User: The target is an SRPBCC family protein from the Acinetobacter calcoaceticus/baumannii complex.

Target sequence: MVTIEHAFLIPAEIDKVFKYLANPGNDASWQLSCKHSELLDTTPRVGSKYELNLSFASRELAFKGEITHLVPNELYAFQVLEGPFYYKGTYRFKQHPEGTWIEWLFEAEPGGFFGVFPNALLKKMVLAQFKKDLANLQALAQKGGTYEAVSTQTQEIEEPSVEVKNHCRR

Starting minibinder: MTPEEVRRAKRRIRRRLARIARQNRELARRLSGEEAERAIESIKRTVAAMLYFLATTPFDEESDRMMDALLEELERMIRRLRRML

Backbone model:
């Protein structure tokens, strides 16, 4: 089991950030490696299923998962039900004077393609990808972006990022 | 690491990976059997994963040391496969 943590600021109101981020159907609109995302429910709720297609190293990885926790403006968590490897993720939200403070926790049992790496290299690789996705999410928030599923191929990331240390509690 | 040191290290790693990949392809044509086939596929996957890391992940001294250790392991696996010929 590999555990990765990162804390960061999104410059937007917590209600808007939670509504957008705590919907796996939106993942393709902000995660650069996500080619397709779909919520298999009309609205997100605990037990809602979702599907994701991720692209890594010219490999397409298909996942089906579920929302495990959904507490408004506080907690969003999910886990894999079917896919090439198991993972789960957690986002914790806090009000911040400049927007929304988020503490992200990602836990995976590396397998297949990613199972060849020592945990330290895998952590570096996963965190690097997440930071790229995060920069895109932050850019969307600054433009006043709201929920909408868009192709990742049309998104641009501008440089207003706020650097936070890998360990939370900035 | 300076940008020049990073570029030099990555170039060195890519050259070793390319050599390993060529040796692995040659062995795949000459060897058969479950043990050999598992090792050949493992090497192929590891080479692909290491190339992906080099293309996508910031590179530092720790990465360099760990990549070197992985390369040495791959080279040992190639030598073991050659002994099976």
């Amino acid at each position: 089991m590999v555990t990765i943590e990162h804390a960061f600021l999104i410059p937007a109101e917590i209600d808007k950030v939670f509504k957008y981020l705590a919907n796996p159907g939106n993942d393709a609109s902000w995660q650069l490696s996500c080619k397709h995302s779909e919520l298999l429910d009309t609205t997100p709720r605990v037990g809602s299923k979702y599907e994701l297609n991720l692209s890594f190293a010219s490999r397409e990885l298909a996942f089906k998962g579920e929302i495990t926790h959904l507490v408004p403006n506080e907690l969003y968590a999910f886990q894999v039900l079917e896919g090439p490897f198991y993972y789960k993720g957690t986002y914790r939200f806090k009000q911040h004077p400049e927007g929304t403070w988020i503490e992200w926790l990602f836990e995976a049992e590396p397998g297949g393609f990613f199972g060849v790496f020592p945990n330290a290299l895998l952590k570096k690789m996963v965190l690097a990808q997440f930071k790229k996705d995060l920069a895109n999410l932050q850019a969307l928030a600054q433009k006043g972006g709201t929920y909408e599923a868009v192709s990742t191929q049309t998104q641009e990331i501008e440089e207003p990022s706020v650097e936070v240390k890998n360990h939370c509690r900035r | 690491m300076t940008p020049e040191e990073v570029r030099r290290a990555k170039r060195r790693i890519r050259r070793r990976l390319a050599r390993i990949a060529r040796q692995n392809r040659e062995l795949a044509r000459r060897l058969s059997g479950e043990e050999a086939e598992r090792a050949i596929e493992s090497i192929k996957r590891t080479v692909a994963a290491m190339l992906y890391f080099l293309a996508t992940t910031p590179f530092d001294e720790e990465s360099d040391r760990m990549m070197d250790a992985l390369l040495e392991e791959l080279e040992r696996m190639i030598r073991r496969l050659r002994r099976m010929l």

All structures and outcomes here are computed rather than measured, with each effect judged by comparing predicted interfaces.

What do Glu62Asp and Met66Leu do in the binder's third helix?

Model: Glu62 forms a salt bridge with target Lys124, and Met66 rests against target Pro118, Ala120 and Leu121. Predicted binding is much weaker, so the starting design remains the reference. The candidate has no reliable placement, perhaps because both replacements have less reach.

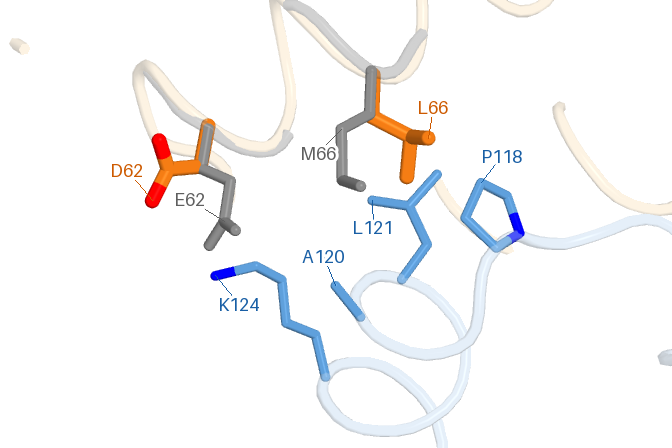
Met66Leu and Glu62Asp are overlaid on the reference pose, with old side chains gray, new ones orange, and target Pro118, Ala120, Leu121 and Lys124 blue. Throughout, dashed lines are the polar contacts of just the one model drawn; some don't hold up in repeat predictions, and the text doesn't count them.

User: What about Ala48Ser and Tyr52Lys in the second helix?

Model: Ala48 grazes target Phe113, while Tyr52 lies against target Phe56, Ala57, Phe113 and Met125. The predicted loss is large, and the binding position becomes uncertain. Charged lysine probably substitutes poorly for a ring among these nonpolar residues.

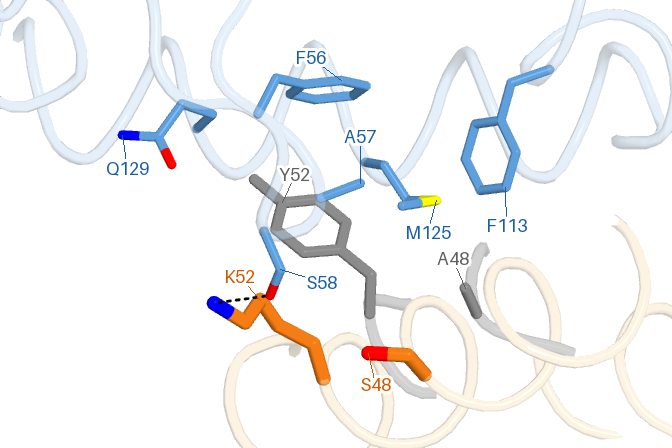
Tyr52Lys and Ala48Ser appear with target Phe56, Ala57, Phe113 and Met125.

User: And Arg45Glu, Glu62Asp and Ser63Leu?

Model: Arg45, in the second helix, brushes target Phe113. Glu62 pairs with target Lys124, and Ser63 skims target Leu121 and Lys124. This candidate's predicted binding is far weaker. Glu45 gains a salt bridge to target Arg59, but Asp62 hardly reaches Lys124, and binder Phe53 and Thr57 lose some packing. Those losses may outweigh the new bridge.

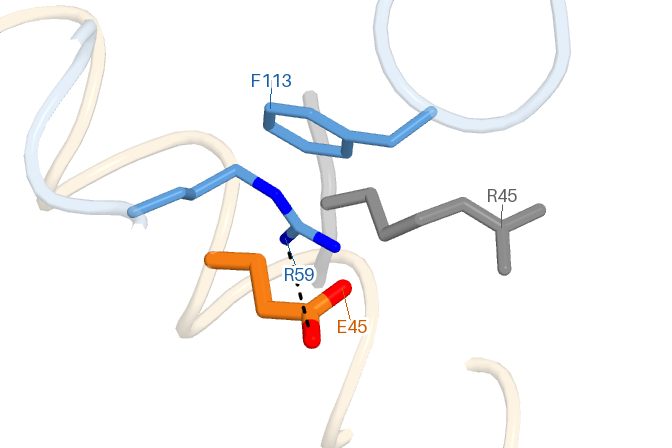
Arg45Glu is shown with target Arg59 and Phe113.

User: How do Ser63Thr and Leu70Trp fare?

Model: Both sit in the third helix, where Ser63 makes only light contact and Leu70 leans on target Phe117 and Pro118. They bring a large predicted gain, and this candidate becomes the reference. Thr63 stays peripheral, while Trp70 meets target Val116 and Pro118. Binder Arg45 and Thr46 gain hydrogen bonds to the target backbone at Phe113 and Val116, respectively. A better fit along that loop may explain the gain, though neither edit can be credited alone.

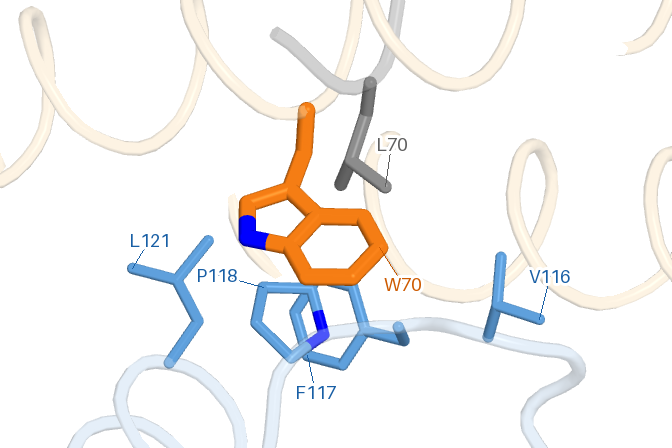
Leu70Trp is shown with target Val116, Phe117 and Pro118.

User: What happens with Thr46Ile, Ala49Val and Phe53Leu?

Model: Along the second helix, Thr46 hydrogen-bonds to target Val116, Ala49 touches target Phe114 and Phe117, and Phe53 nestles among target Phe117, Leu121, Lys124 and Met125. A large predicted loss follows, with no dependable pose. Isoleucine lacks the hydrogen-bonding hydroxyl and leucine covers less surface than phenylalanine, so either could contribute.

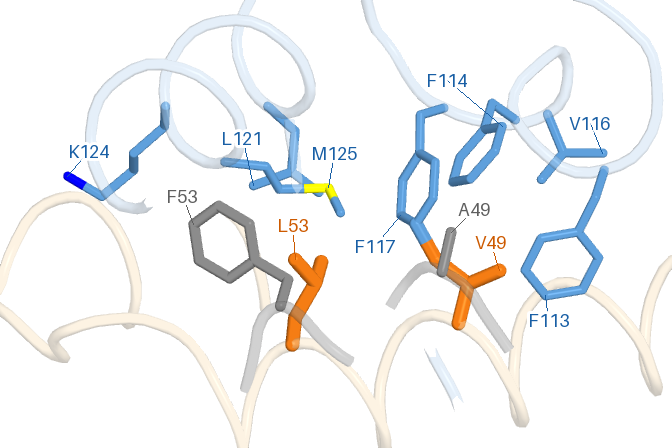
Phe53Leu and Ala49Val appear with target Phe114, Phe117, Leu121 and Met125.

User: And Met66Arg with Leu74Phe?

Model: In the third helix, Met66 contacts target Ala120 and Leu121, and Leu74 just reaches target Val116. Predicted binding is much weaker, and no clear arrangement emerges. Arginine may be unwelcome on a nonpolar patch near the target's positive Lys124.

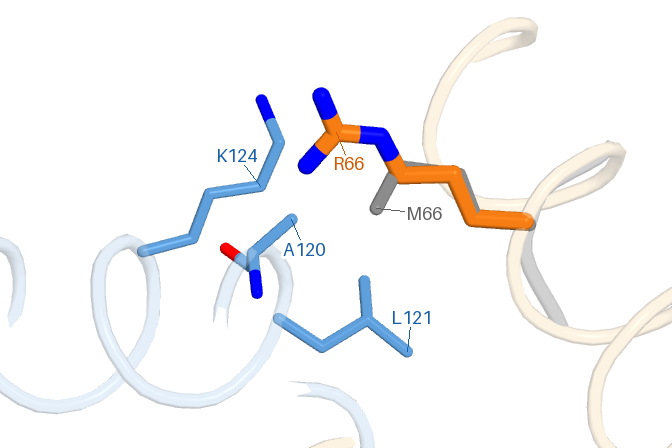
Met66Arg is overlaid on the reference pose beside target Ala120, Leu121 and Lys124.

User: What about Tyr52Phe, Met66Trp and Leu74Phe?

Model: Tyr52 sits against target Phe56, Ala57 and Met125, with Met66 and Leu74 placed as before. The result is a large predicted loss. Yet Phe52 keeps the same partners, Trp66 adds target Pro118, and Phe74 settles onto target Val116. These contacts do not explain the loss.

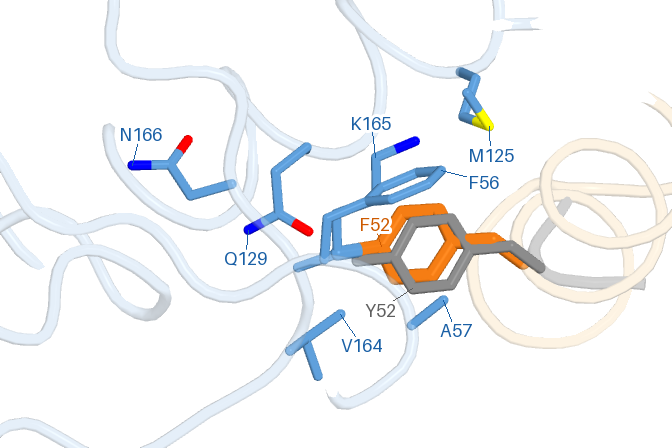
Tyr52Phe is shown with target Phe56, Ala57 and Met125.

User: Suppose Tyr52Phe and Leu74Phe come with Pro58Met instead?

Model: Tyr52 and Leu74 start from the same contacts, and Pro58, in the binder loop between those two helices, grazes target Ala128. Predicted binding is weaker. Both phenylalanines pack as in the previous candidate, Met58 finds no lasting partner, and binder Thr57 leaves target Met125. Proline's rigidity may help shape the loop, although the two shared edits could also be responsible.

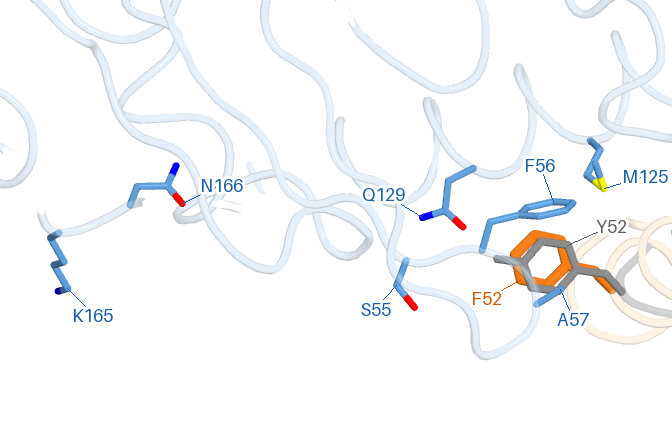
Tyr52Phe appears with target Ser55, Phe56, Ala57 and Met125.

User: What do Ala48Glu, Tyr52His and Trp70Leu do?

Model: Ala48 has no consistent contact, Tyr52 touches target Phe56, Ala57 and Met125, and Trp70 covers target Val116 and Pro118. There is a predicted gain, making this the reference, with Thr63 carried along. Glu48 lies against Phe56 and Ala57 and forms a salt bridge with target Arg59. His52 keeps tyrosine's partners and adds a hydrogen bond to the Ala57 backbone, while Leu70 contacts target Val116, Phe117 and Pro118. The new polar contacts plausibly help, even though binder Arg45 loses its hydrogen bond.

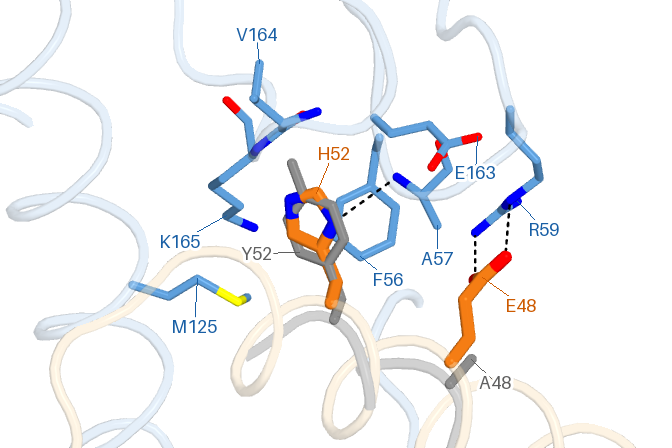
Tyr52His and Ala48Glu appear with target Phe56, Ala57, Arg59 and Met125.

User: How about Thr57Phe and Met66His?

Model: Thr57, in the binder loop, touches target Lys124, Met125 and Ala128, and Met66 meets target Ala120 and Leu121. Binding is predicted to be far weaker. The binder shifts, with Phe57 against target Phe56, Ala57 and Met125, and His66 adding target Pro118. Binder Arg45 loses its packing on target Phe113 and Phe114. The bulky ring at 57 may force a less favorable seating.

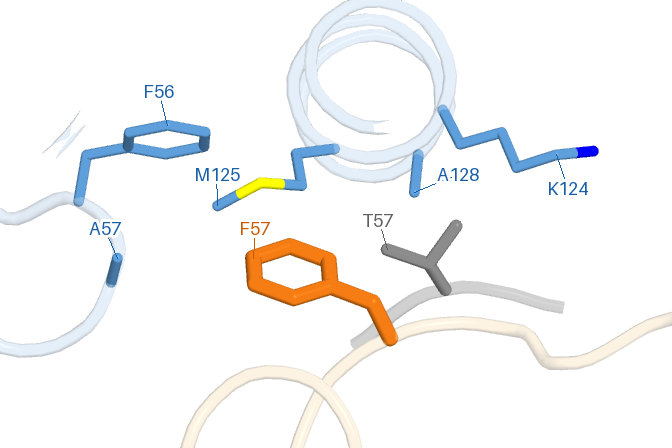
Thr57Phe is shown with target Phe56, Ala57, Lys124, Met125 and Ala128.

User: And Arg45Leu, Glu48Lys and Glu62His?

Model: Arg45 lies on target Phe113 and Phe114, close to the similarly charged target Arg59. Glu48 pairs with that arginine, and Glu62 with target Lys124. The predicted loss is large, leaving no trustworthy pose. A likely cause is that both salt-bridging glutamates disappear, while Lys48 could repel Arg59.

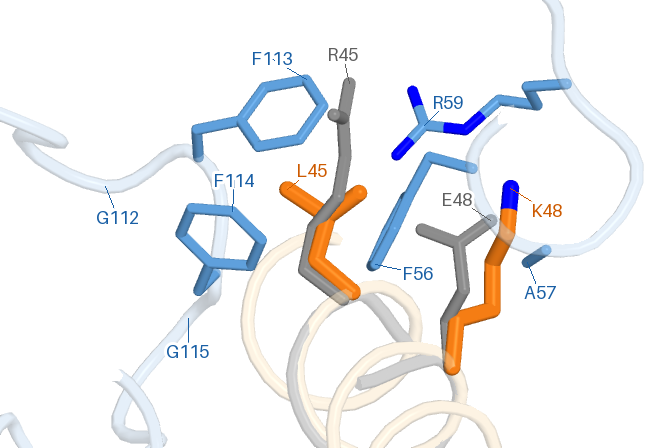
Arg45Leu and Glu48Lys are overlaid on the reference pose beside target Arg59, Phe113 and Phe114.

User: What comes of Arg45Tyr with Phe53Glu?

Model: Arg45 sits as just described, and Phe53 contacts target Phe117, Leu121, Lys124 and Met125. Predicted binding becomes much weaker. Tyr45 hydrogen-bonds to the backbone of target Ala57 and touches target Ser58, Arg59, Phe114 and Phe117, but Glu53 keeps only Met125. The binder's Glu48 salt bridge and His52 hydrogen bond also vanish. Charge probably suits the hydrophobic patch poorly, and Tyr45 may disturb its neighbors.

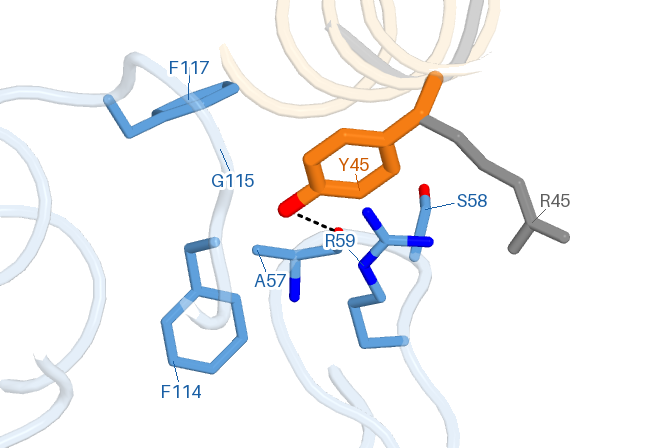
Arg45Tyr appears with target Ala57, Arg59, Phe114 and Phe117, with the old binder overlaid on the new pose.

User: What about Ala49Val and Thr57Ile?

Model: Ala49 faces target Phe117, and Thr57 spans target Lys124, Met125 and Ala128. Together the edits give a predicted loss. Val49 adds target Phe114 and Met125, but Ile57 retains only Met125. Hydrogen bonds from binder His52 to target Ala57 and from binder Thr56 to target Lys132 are lost, suggesting that the added bulk nudges the helix out of position.

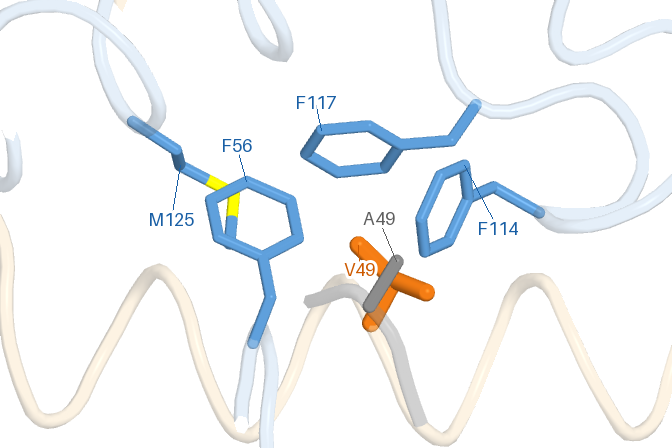
Ala49Val is shown with target Phe114, Phe117 and Met125.

User: And Pro58Ile, Glu62Phe and Glu73Asp?

Model: Pro58 brushes target Ala128, Glu62 bridges to target Lys124, and Glu73, in the third helix, skims target Val116. Predicted binding is far weaker, with the placement unresolved. Losing the salt bridge is a plausible cause, possibly compounded by a looser loop.

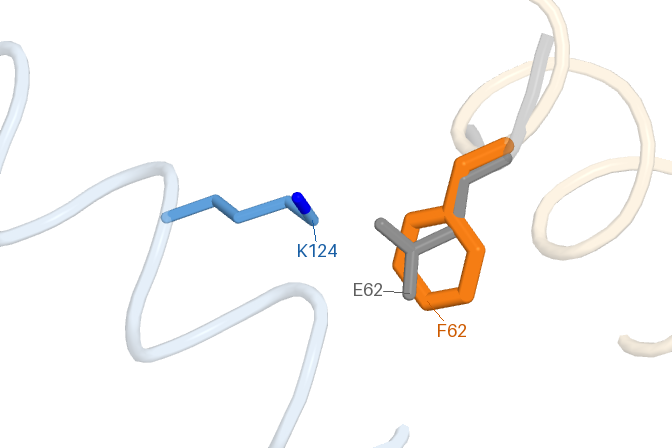
Glu62Phe is overlaid on the reference pose beside target Lys124.

User: How do Pro58Val and Leu70Phe fare?

Model: Pro58 lightly touches target Ala128, and Leu70 rests on target Val116, Phe117 and Pro118. This candidate shows a predicted loss. Val58 has no stable contact, and Phe70 keeps leucine's partners, so the contacts offer no clear explanation.

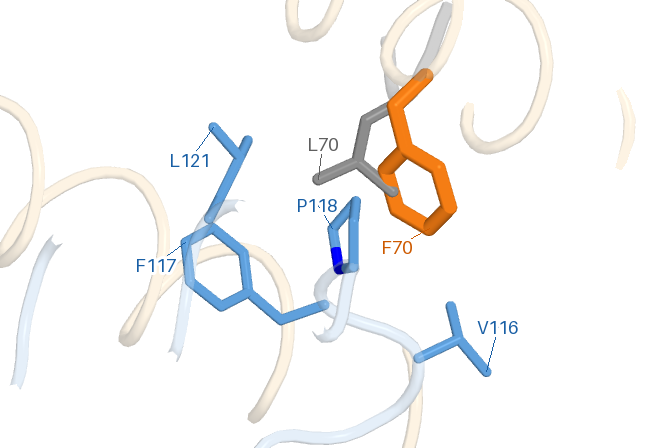
Leu70Phe is shown with target Val116, Phe117 and Pro118.

User: Which design comes out best overall?

Model: It is the reference carrying Ala48Glu, Tyr52His and Ser63Thr, with position 70 back at leucine. Its predicted binding is much stronger than the starting design's, and its interface is modelled with confidence.

Final sequence: MTPEEVRRAKRRIRRRLARIARQNRELARRLSGEEAERAIESIKRTVEAMLHFLATTPFDEETDRMMDALLEELERMIRRLRRML

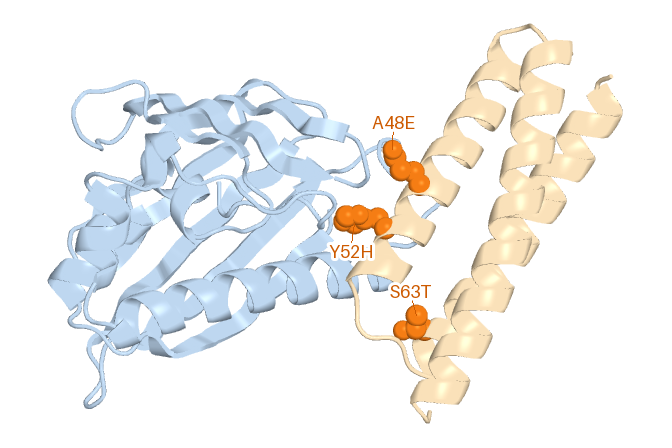
The final complex shows the target in pale blue and the binder in pale orange, with side chains that differ from the start as orange spheres.

User: What does this target want from a binder?

Model: The predictions favor nonpolar coverage of the target's Val116 to Pro118 loop and the adjoining helix. The binder supplies it through aromatic Phe53, flexible Met66 and Leu70, supported by Met50, Met67 and Met77. Around that patch, they favor glutamates at binder positions 48 and 62 to reach target Arg59 and Lys124. Binder Thr46 and His52 provide hydrogen bonds to the target backbone, and the backbone of binder Thr56 accepts one from target Lys132.

Compact residues at binder positions 49 and 57, proline at 58 and threonine at 63 also look worth keeping. The predictions disfavor candidates that put charge at 52, 53 or 66, shorten or remove the bridging glutamates, or add bulk at 49, 57 or 66, even where new contacts appear. Because every candidate combines edits, these preferences for individual positions remain inferences.